# Antibody variants against a Bacteroidota nucleotidyl transferase domain

The surface this antibody Fv covers brings together the two ends of its target: the N-terminal tail and first helix, and the C-terminal strand. Charged side chains surround a hydrophobic patch between them. The target is a polymerase nucleotidyl transferase domain-containing protein from Bacteroidota, possibly represented here by just one domain.

Target sequence: MSKKEQILQLIKKVVDKNAPDSEVYLYGSQARGNAKKLSDWDLLILLNSANVSFDFETKFMDEFYELELKTGEIFSPLIYSKNDWNSNYSITPLYENIQKEGIRLK

Starting design: VH: QITLKESGPTLVKPTQTLTLTCTVSGFSLTEYGVNWIRQPPGKALEWLGVIYDEGETPYNAAFMSRLTITKDNSKNQVVLTMNNMDPVDTATYYCARGLGVFYDHVLEYWGQGTLVTVSS VL: DIQMTQSPSSLSASVGDRVTITCKASQDIEFKLAWYQQKPGKAPKLLIYDADIRHTGVPDRFSGSGYGTDFTFTISSLQPEDIATYFCQQSLMGLATFGQGTKLEIK

Modelled complex:
């Protein structure tokens, strides 16, 4: 298993612990294969729930922070409900870029 | 342009060791893994193993006792070595690269293949 | 060991027909399944990956679906150039197991 694949498995563990039914996509320079040293791991996390509570999001961010400390990597998670993402964000450039270059993790 | 090309002997006698070289172009072996696959005439594809960018080499359990995959990153070469060849090992041998950095096992780029015949 | 079982092993269909091939994994592989087309004397060509993503340049008539252990590959309207053998393949890290193949012929 490559170092990049090991990092992806750690990301999946954090997500599976908190949101096992979520969809997760990697995008940005890591997904394109042109990441530099210290490039962020840009993540889109789509939840099945209708709303994302502050308490839930905070717990997620705290666990990603712990993962940053453990791995030395930088994570940039975006968390939306799946319905909100597909209904309200489908016309954005970010949505289109993730459709084109996103890598599904779960 | 990404290419892979297999080279080596096309005829091998039983018990001999097969050595095949995959020469790659258009990508770096320091960033992508290379897989070896074979196909006996008229039969299914069989995955043999992969060498990852960092050098780890998982093998198919059915072949791991006789199979070695090595590489030279500077020469753009990946080498398959298979010991104790038998007529049942007659097959077309392919090297292949994955679709992308996170898709090492989704095989988009294939060599043309080389038929290796194992016969007395 | 993950085993991949394709059904049917061969089939014959007419131009314009809808063709369906199934693939069953011996263990949960989530969505990590690819479909390949192989014509005689050629290396396989990637058609579909991650169960349902059509690779660039692959015609719309080819599609895939499934999750877990049961997967389906469909040609919506068979064309004469689709004569080939089709393989499924699980694409989990560290293993790349192929199905036995399905020979497709035009009658």
């Amino acid at each position: 298993m490559s170092k990049k694949e090991q990092i992806l498995q750690l990301i999946k563990k954090v997500v599976d612990k908190n949101a096992p039914d979520s969809e997760v996509y990697l995008y940005g320079s890591q997904a394109r294969g042109n990441a530099k040293k210290l490039s962020d791991w840009d993540l889109l996390i789509l939840l099945n729930s209708a709303n994302v509570s502050f308490d839930f999001e905070t717990k997620f961010m705290d666990e990603f922070y712990e993962l940053e400390l453990k791995t030395g990597e930088i994570f940039s998670p975006l968390i939306y409900s799946k319905n909100d993402w597909n209904s309200n964000y489908s016309i954005t450039p970010l949505y289109e870029n993730i459709q084109k270059e996103g890598i599904r993790l779960k | 342009q990404i290419t892979l090309k297999e080279s080596g002997p096309t005829l091998v006698k039983p018990t001999q060791t097969l050595t095949l070289t995959c020469t790659v172009s258009g990508f770096s072996l320091t960033e992508y893994g290379v897989n070896w696959i074979r196909q006996p005439p008229g039969k299914a594809l069989e995955w043999l193993g992969v060498i990852y960018d960092e050098g780890e080499t998982p093998y198919n359990a059915a072949f791991m006792s006789r199979l070695t995959i090595t590489k030279d990153n500077s020469k753009n070469q990946v080498v398959l070595t298979m010991n104790n060849m038998d007529p049942v090992d007659t097959a077309t041998y392919y090297c292949a690269r994955g679709l992308g950095v996170f898709y090492d096992h989704v095989l988009e780029y294939w060599g043309q293949g080389t038929l290796v015949t194992v016969s007395s | 060991d993950i085993q991949m079982t394709q059904s049917p092993s061969s089939l014959s269909a007419s131009v314009g027909d809808r063709v369906t091939i199934t693939c069953k994994a011996s263990q949960d592989i989530e969505f990590k399944l690819a479909w390949y087309q192989q014509k005689p004397g050629k290396a396989p060509k990637l058609l579909i990956y991650d169960a349902d993503i059509r690779h660039t340049g692959v015609p719309d008539r080819f599609s895939g679906s499934g999750y877990g252990t049961d997967f389906t590959f469909t040609i919506s309207s068979l064309q004469p150039e689709d004569i080939a053998t089709y393989f499924c393949q699980q694409s989990l890290m560290g293993l790349a197991t192929f199905g036995q193949g399905t020979k497709l012929e035009i009658k």

All structures and binding effects here are predictions from computer-built interfaces, not measurements. Numbering is sequential along each chain, and binder residues are marked VH or VL. Each mutant is made from, and compared with, the baseline, meaning the best design so far.

1. What does VL E30F do, given that this CDR-L1 glutamate forms a salt bridge with K12 on the target's first helix? The modelled interface deteriorates. The mutant has no reliable pose, but phenylalanine cannot pair with a lysine as a carboxylate does, so the lost bridge is a likely cause.

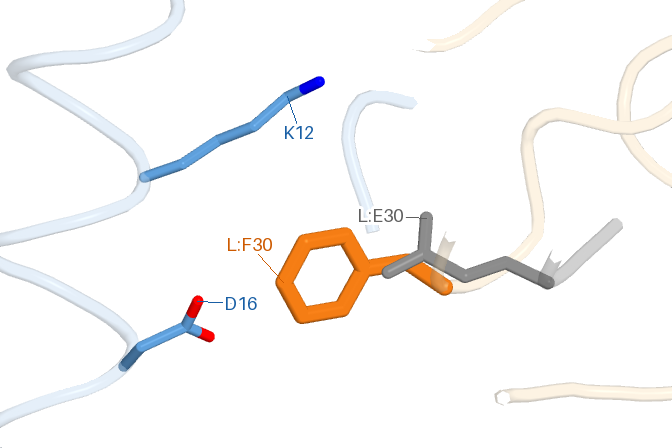
VL E30F near target K12 and D16, with the old side chain gray, the new one orange and target residues blue. Dashes in these pictures mark polar contacts in a single prediction; a bond that most other predictions lack is treated as absent in the text.

2. VL I53, in CDR-L2, has no consistent target contact, so what follows from I53R? The modelled interface stays about level, and the substitution is not kept. The arginine hydrogen-bonds to the backbone of target K100 and G102, while VH E54 loses its bond to the target K3 backbone. Gain and loss may cancel.

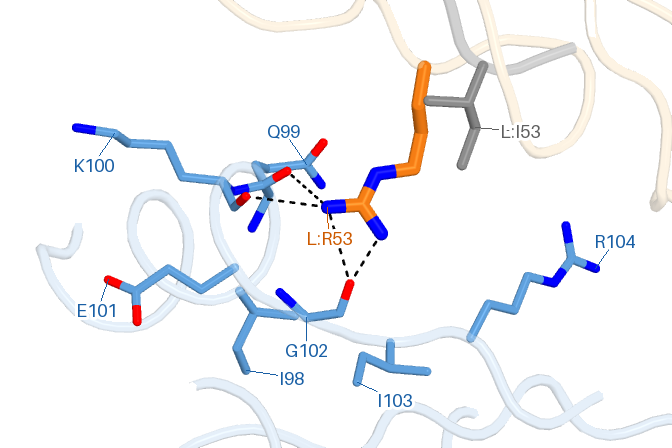
VL I53R beside target residues I98 through R104.

3. How does VH Y52W/D53S/V101T fare, when Y52 rests against target M1, D53 grazes target S2, and V101 meets target K4 and G33? It makes the modelled interface deteriorate. With the pose uncertain, the bulkier ring and the more polar threonine are both suspects, but neither can be singled out.

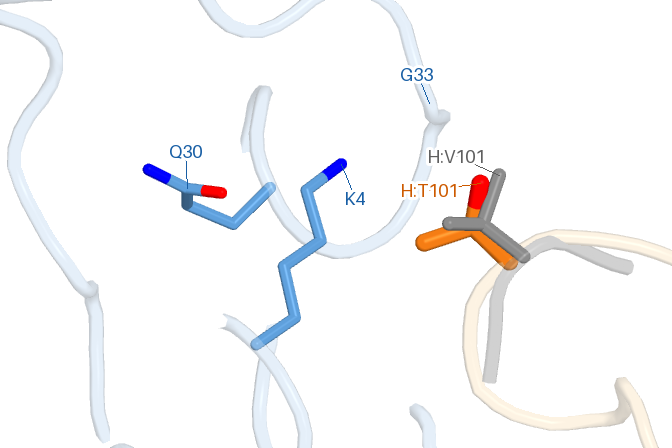
VH V101T with target K4, Q30 and G33.

4. VH Y103 touches target I103, VL F31 lies against target R104 and K106, and VL K32 has no regular partner. What happens with VH Y103M plus VL F31E/K32Y? The modelled interface deteriorates, and no dependable pose emerges. Glutamate might seem suited to basic neighbours, but removing two aromatic rings from the target's last strand may cost more.

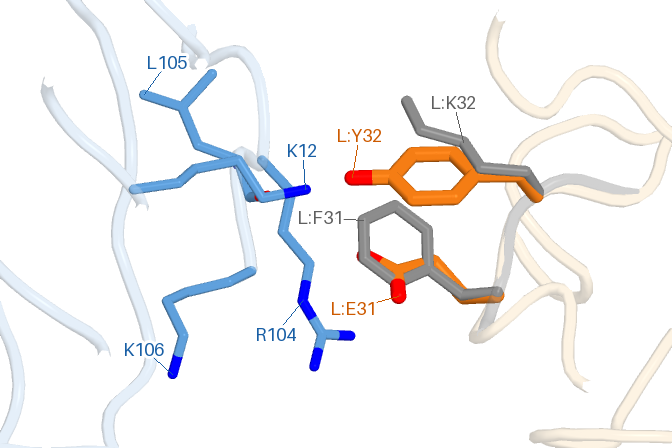
VL F31E/K32Y, overlaid on the baseline pose, with target K12, R104, L105 and K106.

5. What about VL F31Y, which only adds a hydroxyl to the ring against target R104 and K106? Here too the modelled interface deteriorates. The new contacts are uncertain. Arginine and lysine have long hydrocarbon stems, which may suit a wholly nonpolar ring better.

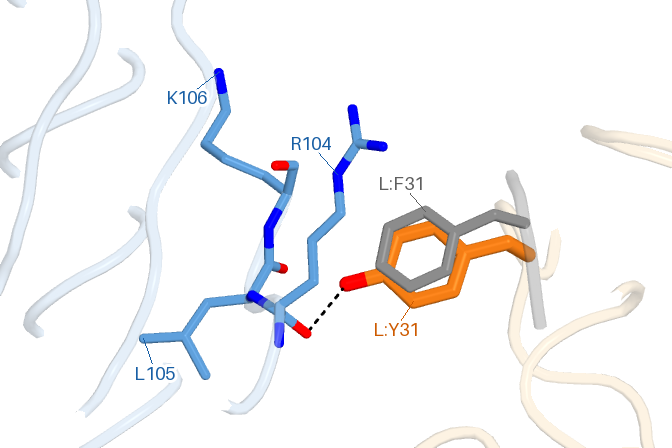
VL F31Y beside target R104, L105 and K106.

6. In CDR-H2, VH E56 hydrogen-bonds to the backbone of target M1. What does E56W bring? The modelled interface deteriorates, leaving no trustworthy placement. Tryptophan removes the carboxylate and adds bulk beside the target's N-terminus, and either could be responsible.

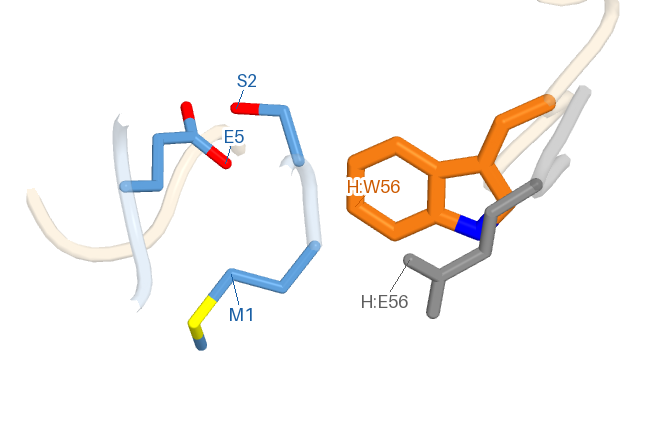
VH E56W near target M1, S2 and E5.

7. Does VH Y103F, which takes the hydroxyl off the CDR-H3 ring touching target I103, make a difference? The modelled interface is essentially unchanged, so the baseline keeps tyrosine. Phenylalanine holds the same contact, and VH E56 also settles against target M1. The ring appears to matter more than its hydroxyl.

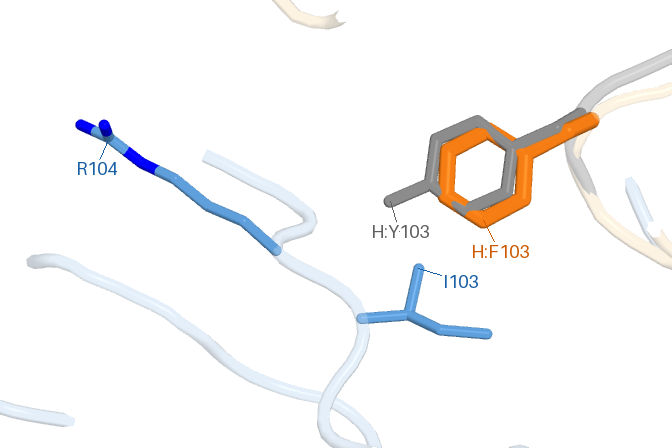
VH Y103F with target I103 and R104.

8. VH E54 lies along target K3 and hydrogen-bonds to its backbone. How does E54Y compare? With tyrosine, the modelled interface deteriorates. No firm pose shows why, though an acidic side chain plausibly suits the start of a helix, with its exposed backbone amides and, here, neighbouring lysines.

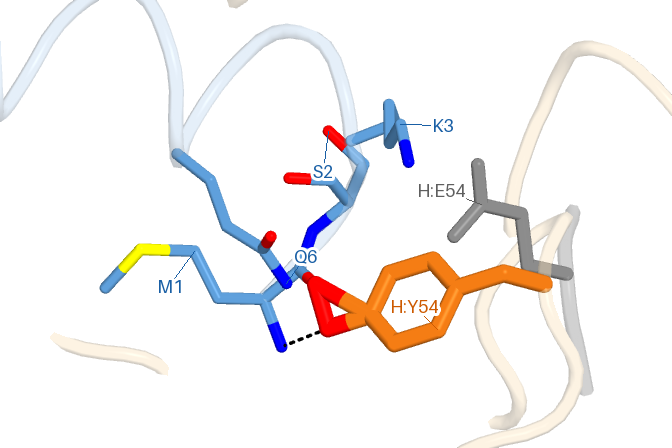
VH E54Y among target M1, S2, K3 and Q6.

9. What comes of VH D104P, at a CDR-H3 aspartate that sits close to target E5? The modelled interface improves, and this mutant becomes the baseline. Proline rests against target E5, although VH E54 loses its hydrogen bond to target K3. The likely benefit is relief of the repulsion between two negative charges.

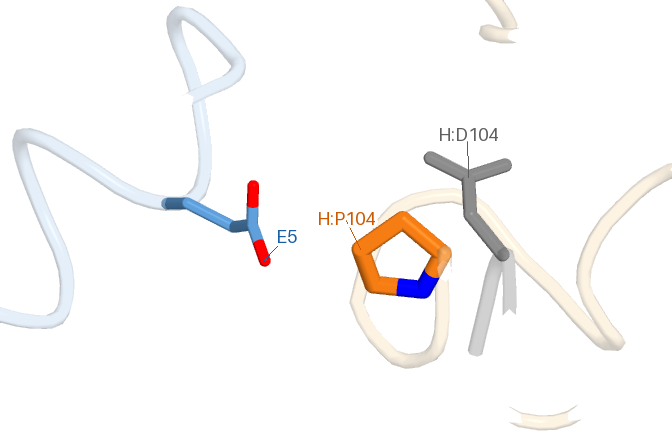
VH D104P next to target E5.

10. In this baseline VH E54 contacts target K3, VH H105 brushes target E5, and VL M93 lies across target E5 and Q9. What is the effect of VH E54D/H105N with VL M93L? The modelled interface deteriorates sharply. The pose is unresolved. Shorter side chains may fail to reach the helix, but their separate effects are unknown.

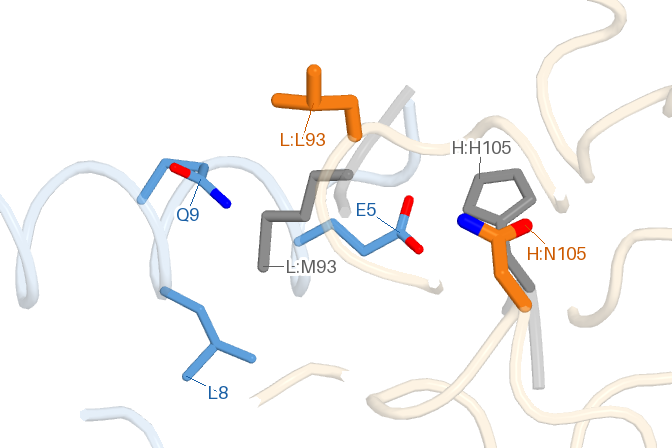
VL M93L and VH H105N with target E5, L8 and Q9.

11. What if VH Y103R/P104L accompanies VL M93L, changing the residues that meet target I103, E5 and Q9? Again the modelled interface deteriorates greatly, with no credible pose. Losing the aromatic ring or proline's rigidity could contribute. VL M93L is shared with the previous mutant, which raises suspicion without isolating it.

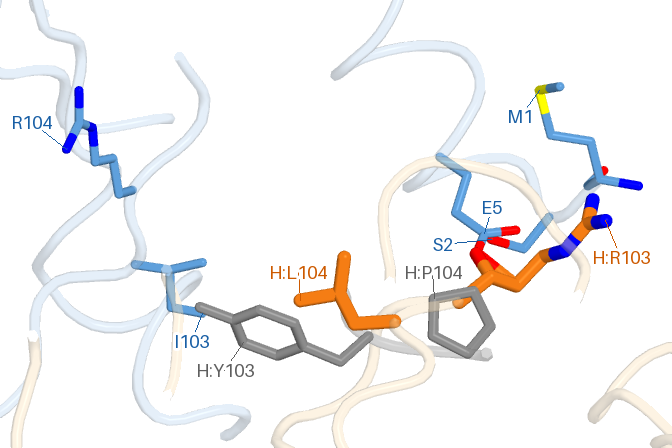
VH Y103R/P104L with target M1, S2, E5, I103 and R104.

12. How does VH E54D/P104D/E108A turn out, where E54 touches target K3, P104 touches target E5, and E108 has no lasting target contact? The modelled interface deteriorates. Contacts cannot be assigned, but returning aspartate to VH 104 probably restores the repulsion, and the other substitutions may also play a part.

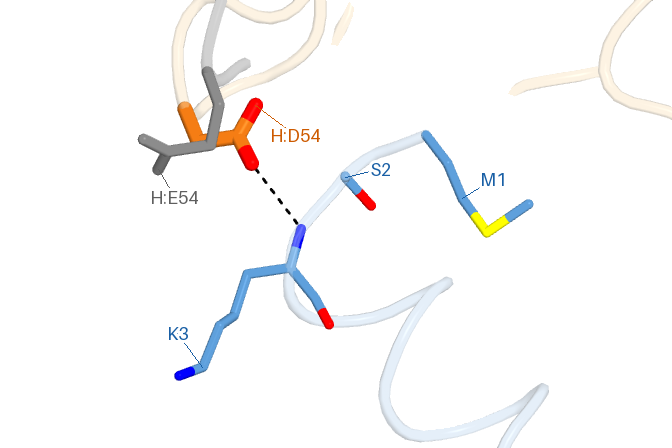
VH E54D near target M1, S2 and K3.

13. The ring of VH Y52 now lies against both M1 and S2 of the target. What does Y52T do? It causes the modelled interface to deteriorate severely. Although the pose is uncertain, threonine is presumably too short to support the target's tail as the ring does.

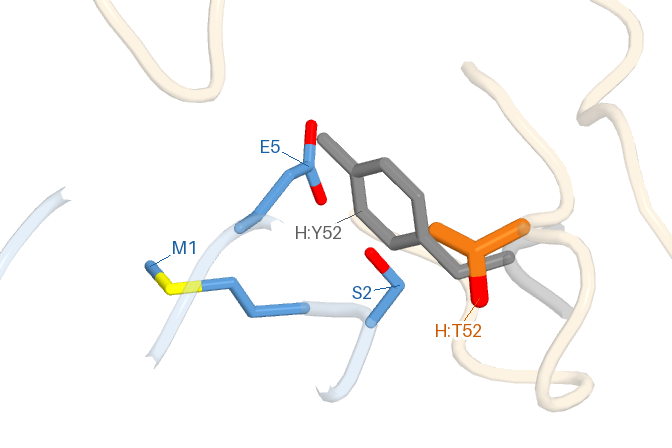
VH Y52T with target M1, S2 and E5.

14. And VH Y52W, which offers target M1 and S2 a larger ring? The modelled interface deteriorates, though less than with threonine. There is no secure pose to inspect, but aromatic character alone seems insufficient, and tyrosine's size or hydroxyl may also count.

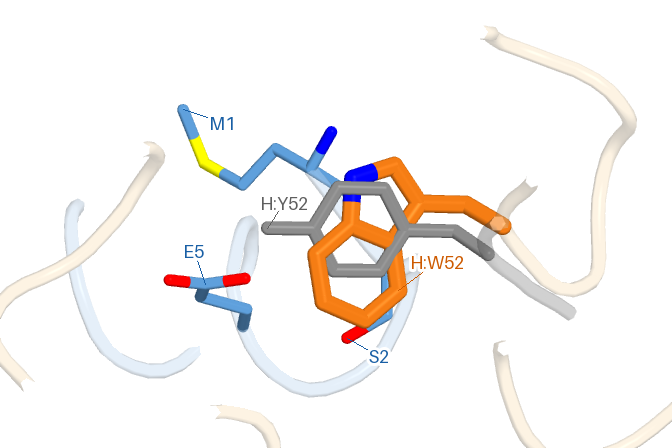
VH Y52W with target M1, S2 and E5.

15. VL L92, in CDR-L3, makes no persistent contact with the target. What follows from L92F? The modelled interface improves greatly, and the substitution joins the baseline. Phenylalanine makes no persistent contact either, and VH E56 loses its hydrogen bond to target M1, so the contacts do not explain the gain. An indirect effect on loop shape is one possibility.

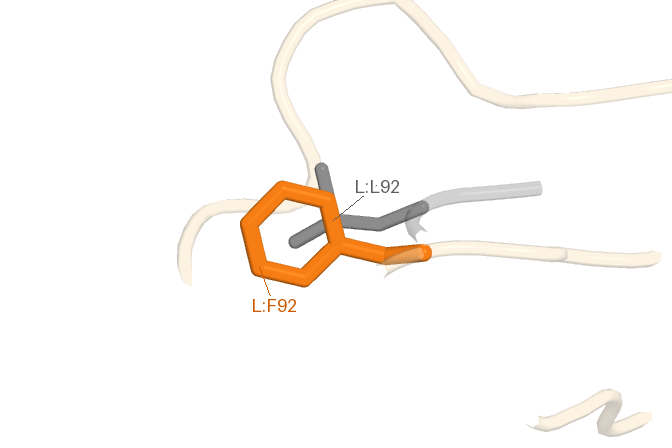
VL L92F, with no target residue near enough to draw.

16. What does VL E30Y do in this baseline, replacing the salt-bridge partner of target K12 with a ring that can hydrogen-bond? The modelled interface deteriorates markedly, and the binder cannot be placed with confidence. Both aromatic replacements at this position fare poorly, suggesting a need for the charge, a lack of room, or both.

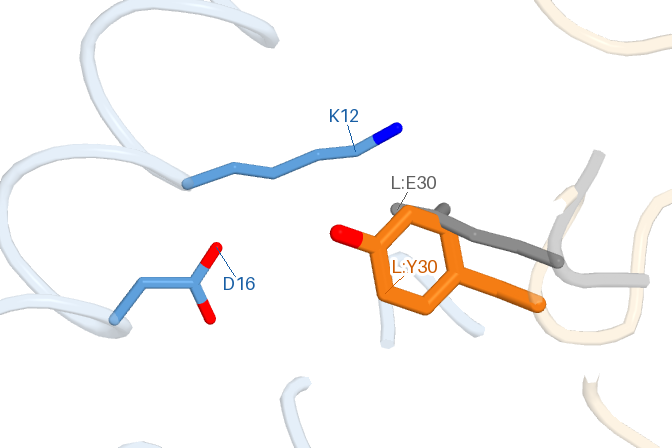
VL E30Y near target K12 and D16.

17. VH E56 now only skims target M1 and Q6, VH P104 rests on target E5, and VL I53 has no stable partner. What results from VH E56D/P104S with VL I53R? The modelled interface improves, and all three substitutions are carried forward. VH S104 hydrogen-bonds to target E5 through both backbone and side chain, which proline cannot do. VL R53 bonds to the backbone of target Q99, K100 and G102, at a helix end where free carbonyls can suit arginine. VH D56 has no regular contact, and VL M93 leaves target Q9. The new bonds plausibly drive the gain, but no single substitution can be credited, and VL I53R alone is neutral in the starting design.

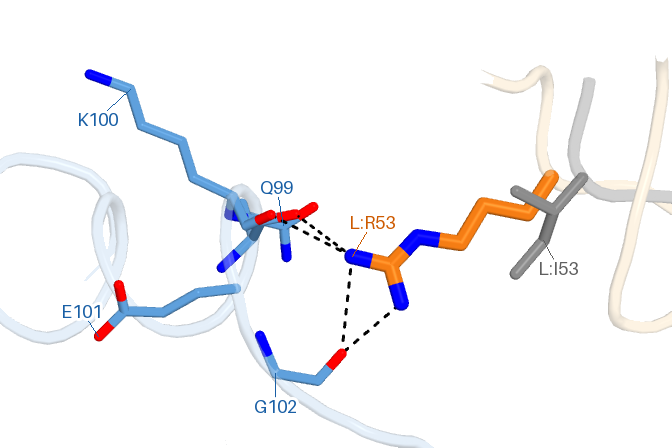
VL I53R with target Q99, K100, E101 and G102.

18. VH Y52 now hydrogen-bonds to the target M1 backbone as well as lying against target M1 and S2. What happens with Y52A? The modelled interface deteriorates steeply. Alanine keeps no consistent contact. VH E54 and V101 also lose their packing against target K3 and K4 respectively, and VH S104 loses its backbone bond to target E5. The tyrosine therefore seems to position this whole stretch.

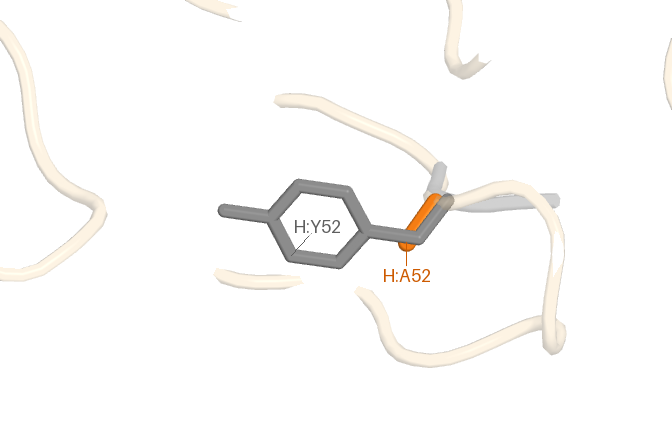
VH Y52A, with the baseline binder overlaid on the mutant's pose and no target residue near enough to draw.

The best design overall is mutant 17, which differs from the start by VH E56D/D104S and VL I53R/L92F. Its modelled interface is greatly improved over the start and is predicted with confidence.

Final design: VH: QITLKESGPTLVKPTQTLTLTCTVSGFSLTEYGVNWIRQPPGKALEWLGVIYDEGDTPYNAAFMSRLTITKDNSKNQVVLTMNNMDPVDTATYYCARGLGVFYSHVLEYWGQGTLVTVSS VL: DIQMTQSPSSLSASVGDRVTITCKASQDIEFKLAWYQQKPGKAPKLLIYDADRRHTGVPDRFSGSGYGTDFTFTISSLQPEDIATYFCQQSFMGLATFGQGTKLEIK

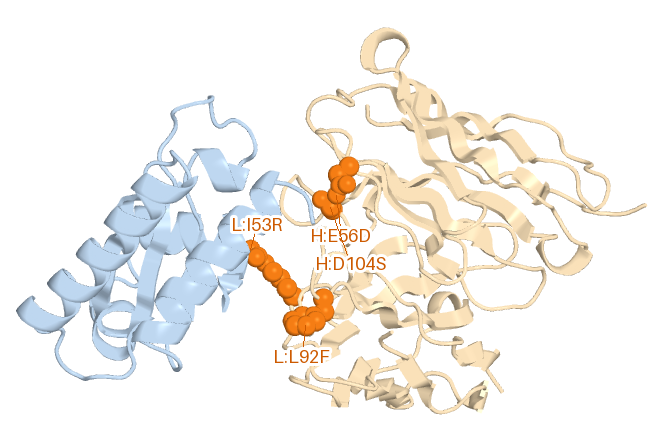
The final complex, with the target pale blue, the binder pale orange and side chains that differ from the start as orange spheres.

So what does this target want from a binder? At its N-terminal end, the predictions favor tyrosine at VH 52 against target M1 and S2, glutamate at VH 54 beside target K3, and a compact, uncharged residue at VH 104 facing target E5, with serine able to donate hydrogen bonds. Farther along the helix, they favor glutamate at VL 30 opposite target K12.

In the centre, VH F102 contacts target K4, E5, L8, L26, W41 and I103. It looks like the hydrophobic anchor, although no mutant tests it. VH V101 and VL M93 add nonpolar contacts with target K4 and M1, but are varied only in combinations.

Along the C-terminal strand, the predictions favor phenylalanine at VL 31 and accept tyrosine or phenylalanine at VH 103. Arginine at VL 53 can engage the nearby target backbone, with no demonstrated benefit by itself. Phenylalanine at VL 92 is strongly favored despite lacking a regular target contact.

The predictions argue against an acid facing target E5, aromatic replacements for the glutamates at VL 30, VH 54 and VH 56, an added hydroxyl at VL 31, and either shrinking or enlarging VH Y52.